# Nanobody mutations against a bacterial DUF6883 domain-containing protein

The target is a bacterial DUF6883 domain-containing protein: MILPRSAEAVIDLTKLCDYCLNSEHPRGKHKARVFESSIGMTADHAEELSALILDGIRLGECYAGVEDMYGIRYFVDFTLHFREAAAEIRTAWIVRKSEGFPRLTTCYLK

The starting nanobody, numbered sequentially along its chain: QVQLQESGGGLVQAGGSLRLSCAASGRTSSIYSMGWFRQAPGKEREFVATVRLGGERPVYADFVKGRFTLSRDNAKNMVYLQMNSLKPEDTAVYYCGASRAAAIRLTVRVVDYWGQGTQVTVSS

Here is the predicted structure of the unmutated complex.
């Protein structure tokens, strides 16, 4: 399936530069280090990663996750191309009942 | 703090054209999406056209139907809306909006900064 309302998906850039790509983050550092070691992507590339994710989720395979009191969660997997490298990325999304559009919660290389 | 200033609104005959401009000033390095929205009296503010920082393709509301073109001068932090083939139903206050979030289609709820608006009136 395709991510519901993928054209309206939103990425807070701080989610990328302060968490997903932040090698000093207490909980995200291992994921961030894989971005650098595998494809050379660091927190300085947060804007570029956001663009690649927003483009990739339009065609990537979407998997519905759990629904809870906040909304419905989804995963979208696709091949991420950066410079001369490629890797499989998982992106995680929430469609909050209060919002109705997908908002990125995390991402990491598989 | 970001300030947005619209210009270019006015009165025009149906079928005519207008070009709107929006200048962003202040801490503009945190802006990743910008665009145009409109609000007719008694109606909700609605999306018209947005562009993502670094994005090559603006996105448009369905009612635009190729009549409007959004362009951006990143060096000057300017966004323009060329409005052609204007119709009376395009009459509204047009707002420039900007966001710190990256989005393909920037929705009203994601906009962080608004301009004061510029009136566009299309007479029959």

Nothing here is measured in a lab: every structure and outcome is a computational prediction.

## Arg52Ser/Val110Leu

What happens when the nanobody's Arg52 in CDR2 shrinks to serine and Val110 in CDR3 grows to leucine?

The pair is predicted to impair binding, so the starting design remains the running best. Neither design can be placed reliably on the target, leaving no contacts to explain the result or separate the mutations.

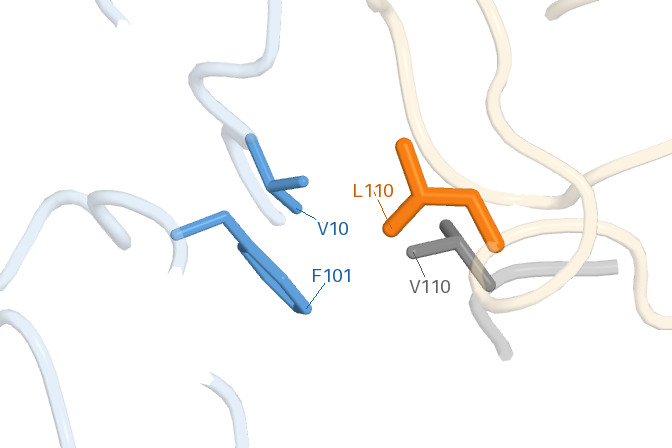
Val110Leu near the target's Val10 and Phe101, with the old side chain gray, the new one orange and target residues blue. Throughout, dashed lines are the polar contacts of just the one model drawn; some don't hold up in repeat predictions, and the text doesn't count them.

## Leu106Ile

Does moving a side-chain branch closer to the CDR3 backbone matter?

This mutation is predicted to impair binding and is dropped. Leucine and isoleucine differ in shape rather than size, but with the binding position still uncertain, the cause is unknown.

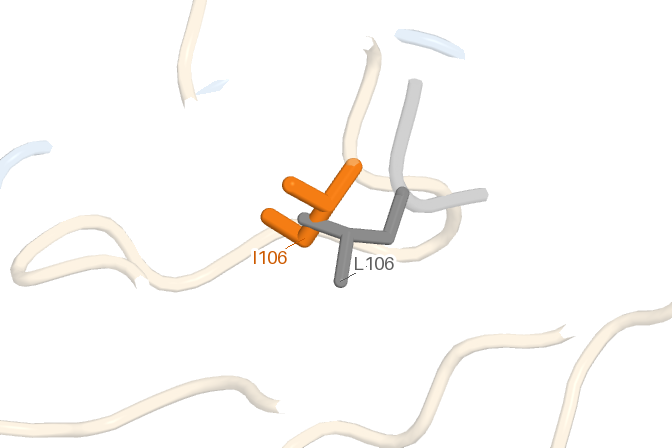
Leu106Ile, with no target residue close enough to draw.

## Val110Ile

How does one extra carbon at CDR3 position 110 fare?

Isoleucine is predicted to impair binding, and valine stays. Both are hydrophobic and branch next to the backbone, so the position may be sensitive to size, though there is again no trustworthy pose to check.

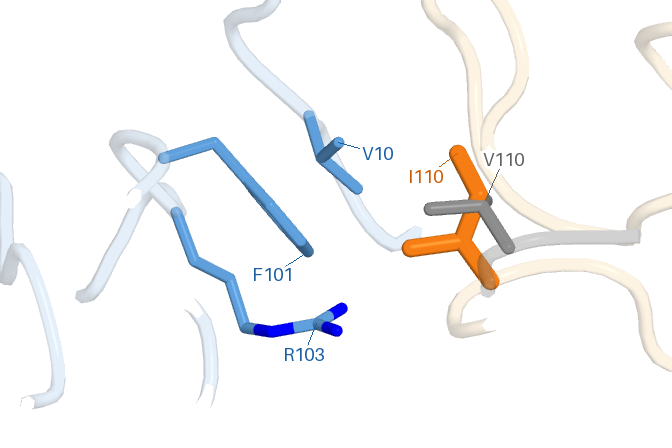
Val110Ile near the target's Val10, Phe101 and Arg103.

## Ile104Tyr

What does an aromatic ring do at CDR3 position 104?

Tyrosine is predicted to improve binding, and this candidate becomes the running best. The nanobody now takes a definite position, with Tyr104 resting against the target's Ala7, in a loop, and Arg58, in a helix. A broad ring with a polar tip plausibly suits a site that pairs a methyl group with a long, charged side chain.

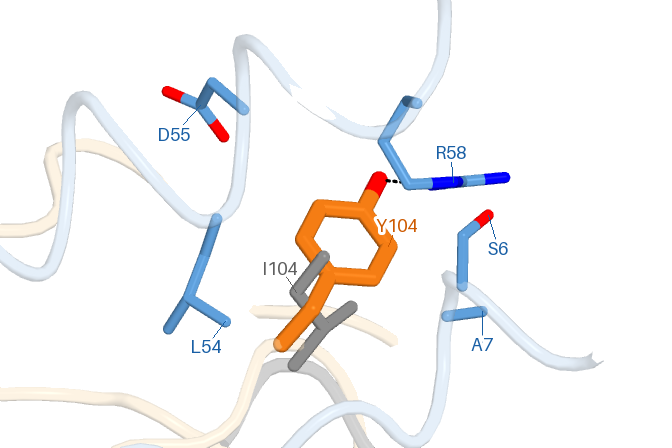
Ile104Tyr among the target's Ser6, Ala7, Leu54, Asp55 and Arg58.

## Ala101Val

What follows from enlarging CDR3's Ala101 to valine?

The candidate is predicted to improve binding and takes over as the running best. Alanine only grazes the target's Val10, Ile11 and Asp12, whereas valine packs against Val10 and Ile11. The nanobody's Ala103 also settles onto Val10. Better coverage of this hydrophobic stretch of loop is the likely reason.

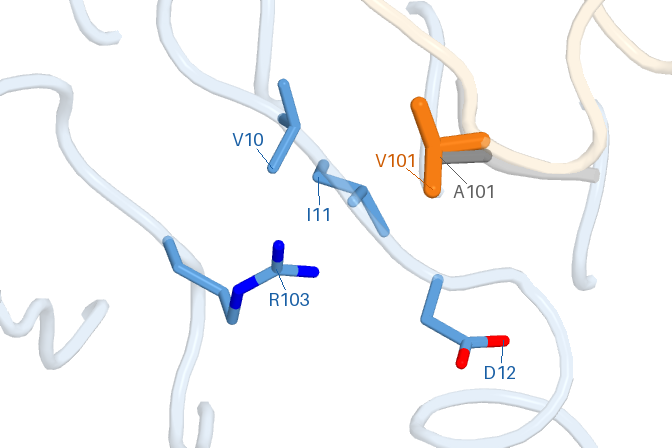
Ala101Val beside the target's Val10, Ile11, Asp12 and Arg103.

## Arg109Gln

How does neutral glutamine compare with arginine at CDR3 position 109?

It is predicted to improve binding and is carried forward. Arginine lies against the target's Glu99 and hydrogen-bonds to the backbone of Ser98 and Glu99. Glutamine instead leans on the target's Phe101, while the nanobody's Ala103 leaves Val10. The shorter side chain may fit this loop better, but given the lost hydrogen bonds, the contacts do not fully explain the gain.

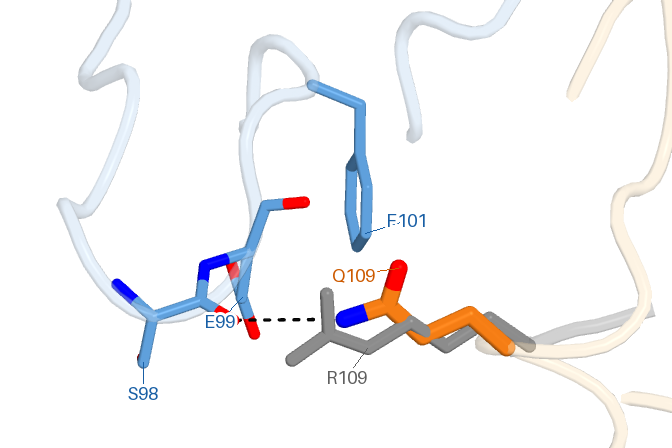
Arg109Gln near the target's Ser98, Glu99 and Phe101.

## Tyr104Glu

What if the ring at position 104 gives way to an acid?

Predicted binding is about unchanged, and the running best keeps tyrosine. Glutamate gives up the packing on the target's Ala7 and Arg58, merely brushing Ala7 and Leu54, and the nanobody's Arg105 also loses its packing on Ala7. New contacts elsewhere may compensate: the nanobody's Ala103 and Val110 meet the target's Val10, and Gln109 meets Glu99.

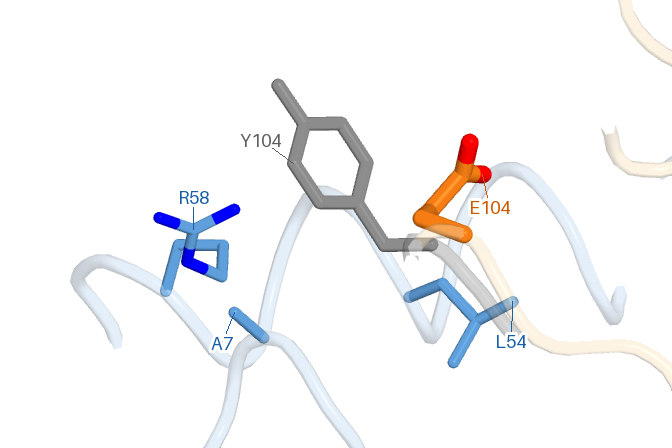
Tyr104Glu near the target's Ala7, Leu54 and Arg58.

## Glu56Arg

What does reversing the charge at CDR2 position 56 do?

The reversal is predicted to improve binding, giving a new running best. Glutamate has no lasting contact with the target. Arginine forms a salt bridge with the target's Asp55 and packs on Ala51, displacing the nanobody's Arg52 from that alanine. A long, positive side chain seems well matched to this acidic helix.

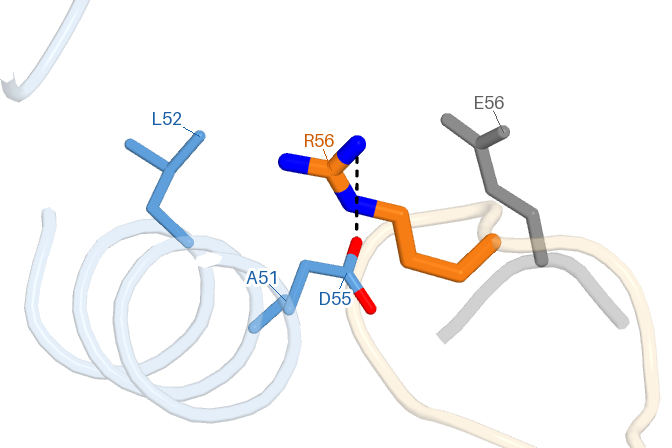
Glu56Arg beside the target's Ala51, Leu52 and Asp55.

## Tyr104Glu with Arg56 present

How does glutamate at position 104 fare now that the nanobody carries Arg56?

Here it is predicted to impair binding severely, and it is rejected. Instead of packing on the target's Ala7 and Arg58, Glu104 sits near the like charge of Asp55. The nanobody loses Arg52's salt bridge to Asp55, Arg56's packing on Ala51 and a hydrogen bond from Gln109 to the Glu99 backbone. New packing by its Tyr32, Arg52 and Ala103 does not make up for this.

Repulsion is a plausible cause, since the earlier Glu104 candidate shows no such close approach. A mutation's effect can depend on the rest of the design.

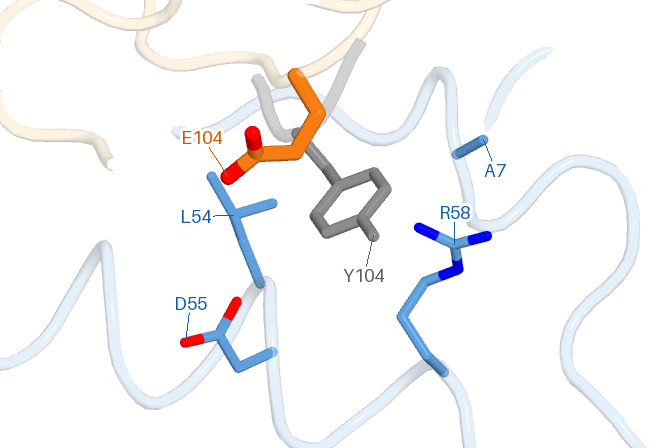
Tyr104Glu near the target's Ala7, Leu54, Asp55 and Arg58.

## Val101Leu/Arg105Leu

What comes of placing two leucines in CDR3?

Together they are predicted to improve binding, and both enter the running best. Leu101 keeps valine's packing on the target's Val10 and trades Ile11 for Asp12. Leu105 gives up arginine's salt bridge with the target's Glu8 but retains both the packing on Ala7 and the backbone hydrogen bond to it. In CDR1, Tyr32 gains contact with the target's Glu47. The salt bridge appears dispensable, though neither mutation can be credited alone.

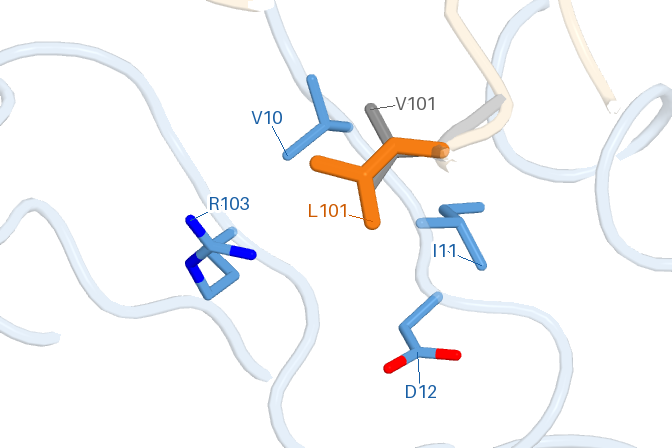
Val101Leu beside the target's Val10, Ile11, Asp12 and Arg103.

## Leu53Val/Arg56Tyr

How does CDR2 respond to a smaller residue at 53 and an aromatic one at 56?

This combination is predicted to impair binding and is set aside. Val53 still packs on the target's Glu47, and Tyr56 on Ala51, but position 56 loses its salt bridge with Asp55. The missing charge is the likelier cause, although valine may contribute.

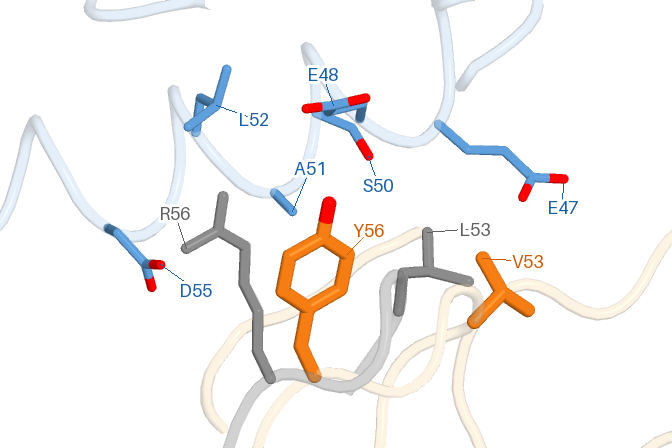
Arg56Tyr/Leu53Val along the target's Glu47, Glu48, Ser50, Ala51, Leu52 and Asp55.

## Leu105Ser

What is the effect of a small, polar residue at CDR3 position 105?

Serine is predicted to impair binding sharply, so leucine stays. The backbone hydrogen bond to the target's Ala7 survives, but the packing on it disappears, as does the nanobody's Tyr32 contact with Glu47. Leucine and arginine both offer a stretch of hydrocarbon to cover Ala7, which serine is probably too short to provide.

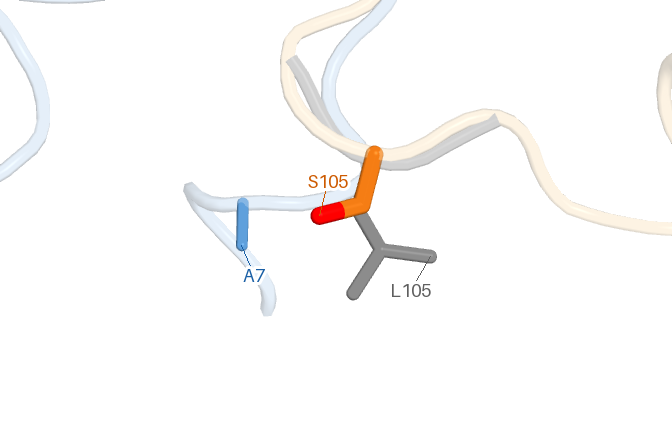
Leu105Ser next to the target's Ala7.

## Arg56Asp

How does a short acid fare at CDR2 position 56?

Aspartate is predicted to impair binding, leaving the running best unchanged. Arginine's packing on the target's Ala51 and salt bridge with Asp55 vanish, with no stable replacement, and the nanobody's Tyr32 leaves Glu47. Aspartate seems to lack both the reach and the charge for this site.

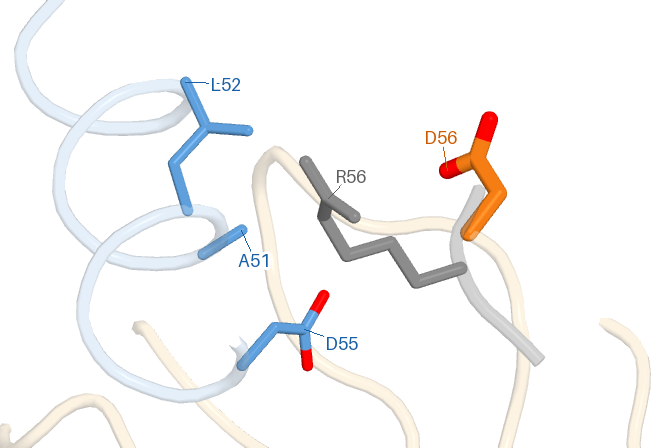
Arg56Asp near the target's Ala51, Leu52 and Asp55.

## Leu105Gly

What happens with no side chain at position 105?

Glycine is predicted to impair binding greatly and is discarded. Like serine, it keeps the backbone hydrogen bond to the target's Ala7 but loses the packing. The nanobody's Tyr104 also leaves Ala7, and Arg56 leaves Ala51. Its Arg52 swaps the Asp55 salt bridge for a hydrogen bond to Ser50 and packing on Ala51, while Ala103 meets Val10. The side chain at 105 apparently helps seat the wider interface, and glycine's flexibility may add to the cost.

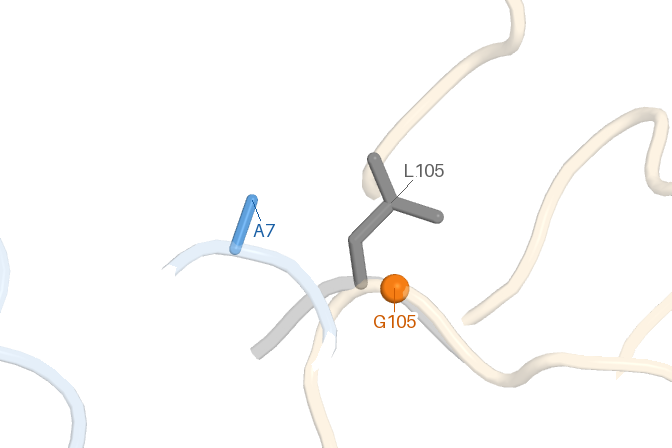
Leu105Gly next to the target's Ala7.

## Leu53Gln/Tyr104Glu

What results from pairing glutamine in CDR2 with glutamate in CDR3?

The pair is predicted to impair binding substantially, and neither mutation is kept. Gln53 loses leucine's contact with the target's Glu47. Glu104 moves from Ala7 and Arg58 onto Leu54, close to negatively charged Asp55. The nanobody's Arg52 loses its salt bridge and replaces Arg56 on Ala51, while Leu105 gains packing on Glu8 but loses its backbone bond to Ala7. The pattern resembles Tyr104Glu alone with Arg56 present, so glutamine's share is unclear.

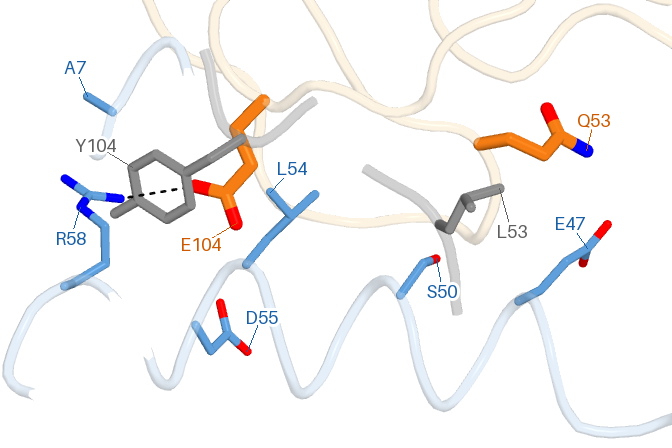
Tyr104Glu/Leu53Gln near the target's Ala7, Glu47, Ser50, Leu54, Asp55 and Arg58.

## Arg56Glu

What does restoring the original glutamate at position 56 do in the present design?

The reversion is predicted to impair binding, and arginine is retained. Glutamate holds neither the target's Ala51 nor Asp55. Since the longer acid fares worse than arginine just as aspartate does, charge probably matters beyond length alone.

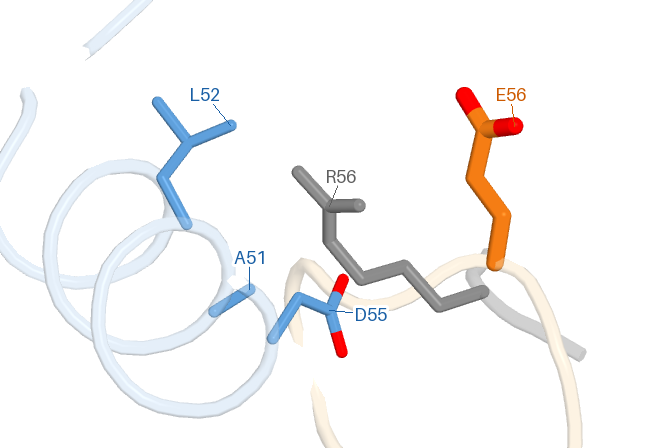
Arg56Glu near the target's Ala51, Leu52 and Asp55.

## Thr107Asn

Does it matter which small polar residue occupies CDR3 position 107?

Asparagine is predicted to impair binding markedly, so threonine stays. Threonine packs on the target's Glu8, whereas asparagine only skims Arg5, Glu8 and Phe101. The nanobody's Tyr104 loses Ala7 and Arg58, and Leu105 loses its backbone bond to Ala7. Its Arg52, Ala102 and Ala103 pick up the target's Leu54, Leu13 and Val10, respectively. This rearrangement suggests that threonine's compact, branched shape helps hold CDR3 in place.

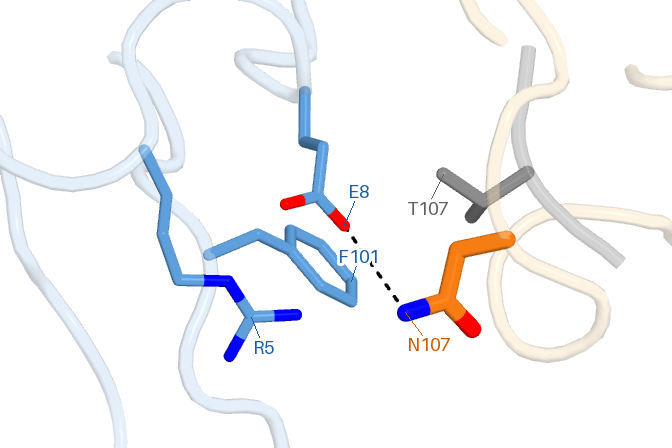
Thr107Asn near the target's Arg5, Glu8 and Phe101.

## Val110Ala

What follows from trimming CDR3's Val110 to alanine?

This candidate is predicted to impair binding heavily and is not adopted. Valine packs on the target's Val10 and Phe101, and with alanine the nanobody no longer has a reliable pose. Valine may be just the size to link these hydrophobic residues. The larger isoleucine and leucine also fare worse, although both are tested in the uncertain starting design, and leucine only alongside Arg52Ser.

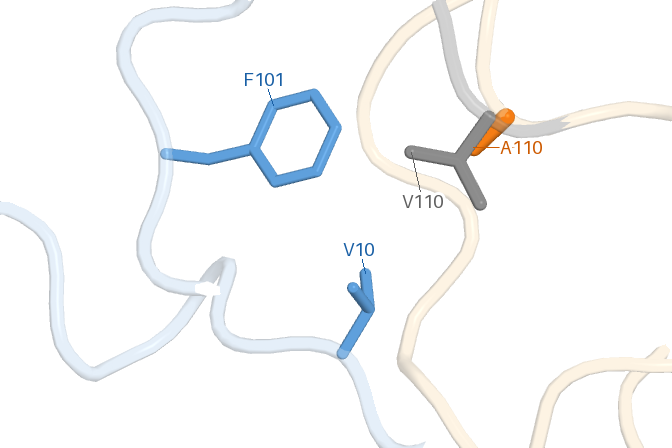
Val110Ala near the target's Val10 and Phe101.

## The resulting design

The best design overall comes from the Val101Leu/Arg105Leu candidate. It differs from the start by Glu56Arg/Ala101Leu/Ile104Tyr/Arg105Leu/Arg109Gln and is predicted to bind far better, with a confidently modelled interface.

Its sequence: QVQLQESGGGLVQAGGSLRLSCAASGRTSSIYSMGWFRQAPGKEREFVATVRLGGRRPVYADFVKGRFTLSRDNAKNMVYLQMNSLKPEDTAVYYCGASRLAAYLLTVQVVDYWGQGTQVTVSS

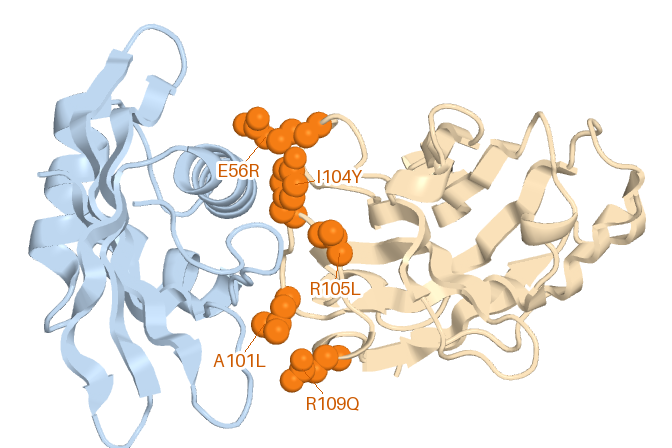
The whole final complex, with the target pale blue, the nanobody pale orange and side chains that differ from the start as orange spheres.

## What this target wants from a binder

The predictions favor a CDR3 that lies along the target's loop from Ala7 to Asp12. Nanobody positions 102 and 105 make backbone hydrogen bonds to Ile11 and Ala7, but side-chain packing appears essential too. The preferred residues are a medium-sized hydrophobic one at 101 over Val10, tyrosine at 104 against Ala7 and Arg58, leucine at 105 on Ala7, and threonine at 107 on Glu8. Valine at 110 covers the target's Val10 and Phe101, while glutamine at 109 touches Phe101 and bonds to the Glu99 backbone.

On the target's acidic helix, the predictions favor positive charge, with the nanobody's Arg52 and Arg56 both pairing with Asp55. Its Tyr32 and Leu53 pack on Glu47, though neither is tested alone.

They disfavor an acid at nanobody position 56, glutamate at 104 once Arg56 is present, very small residues at 105, asparagine at 107 and a change of size at 110.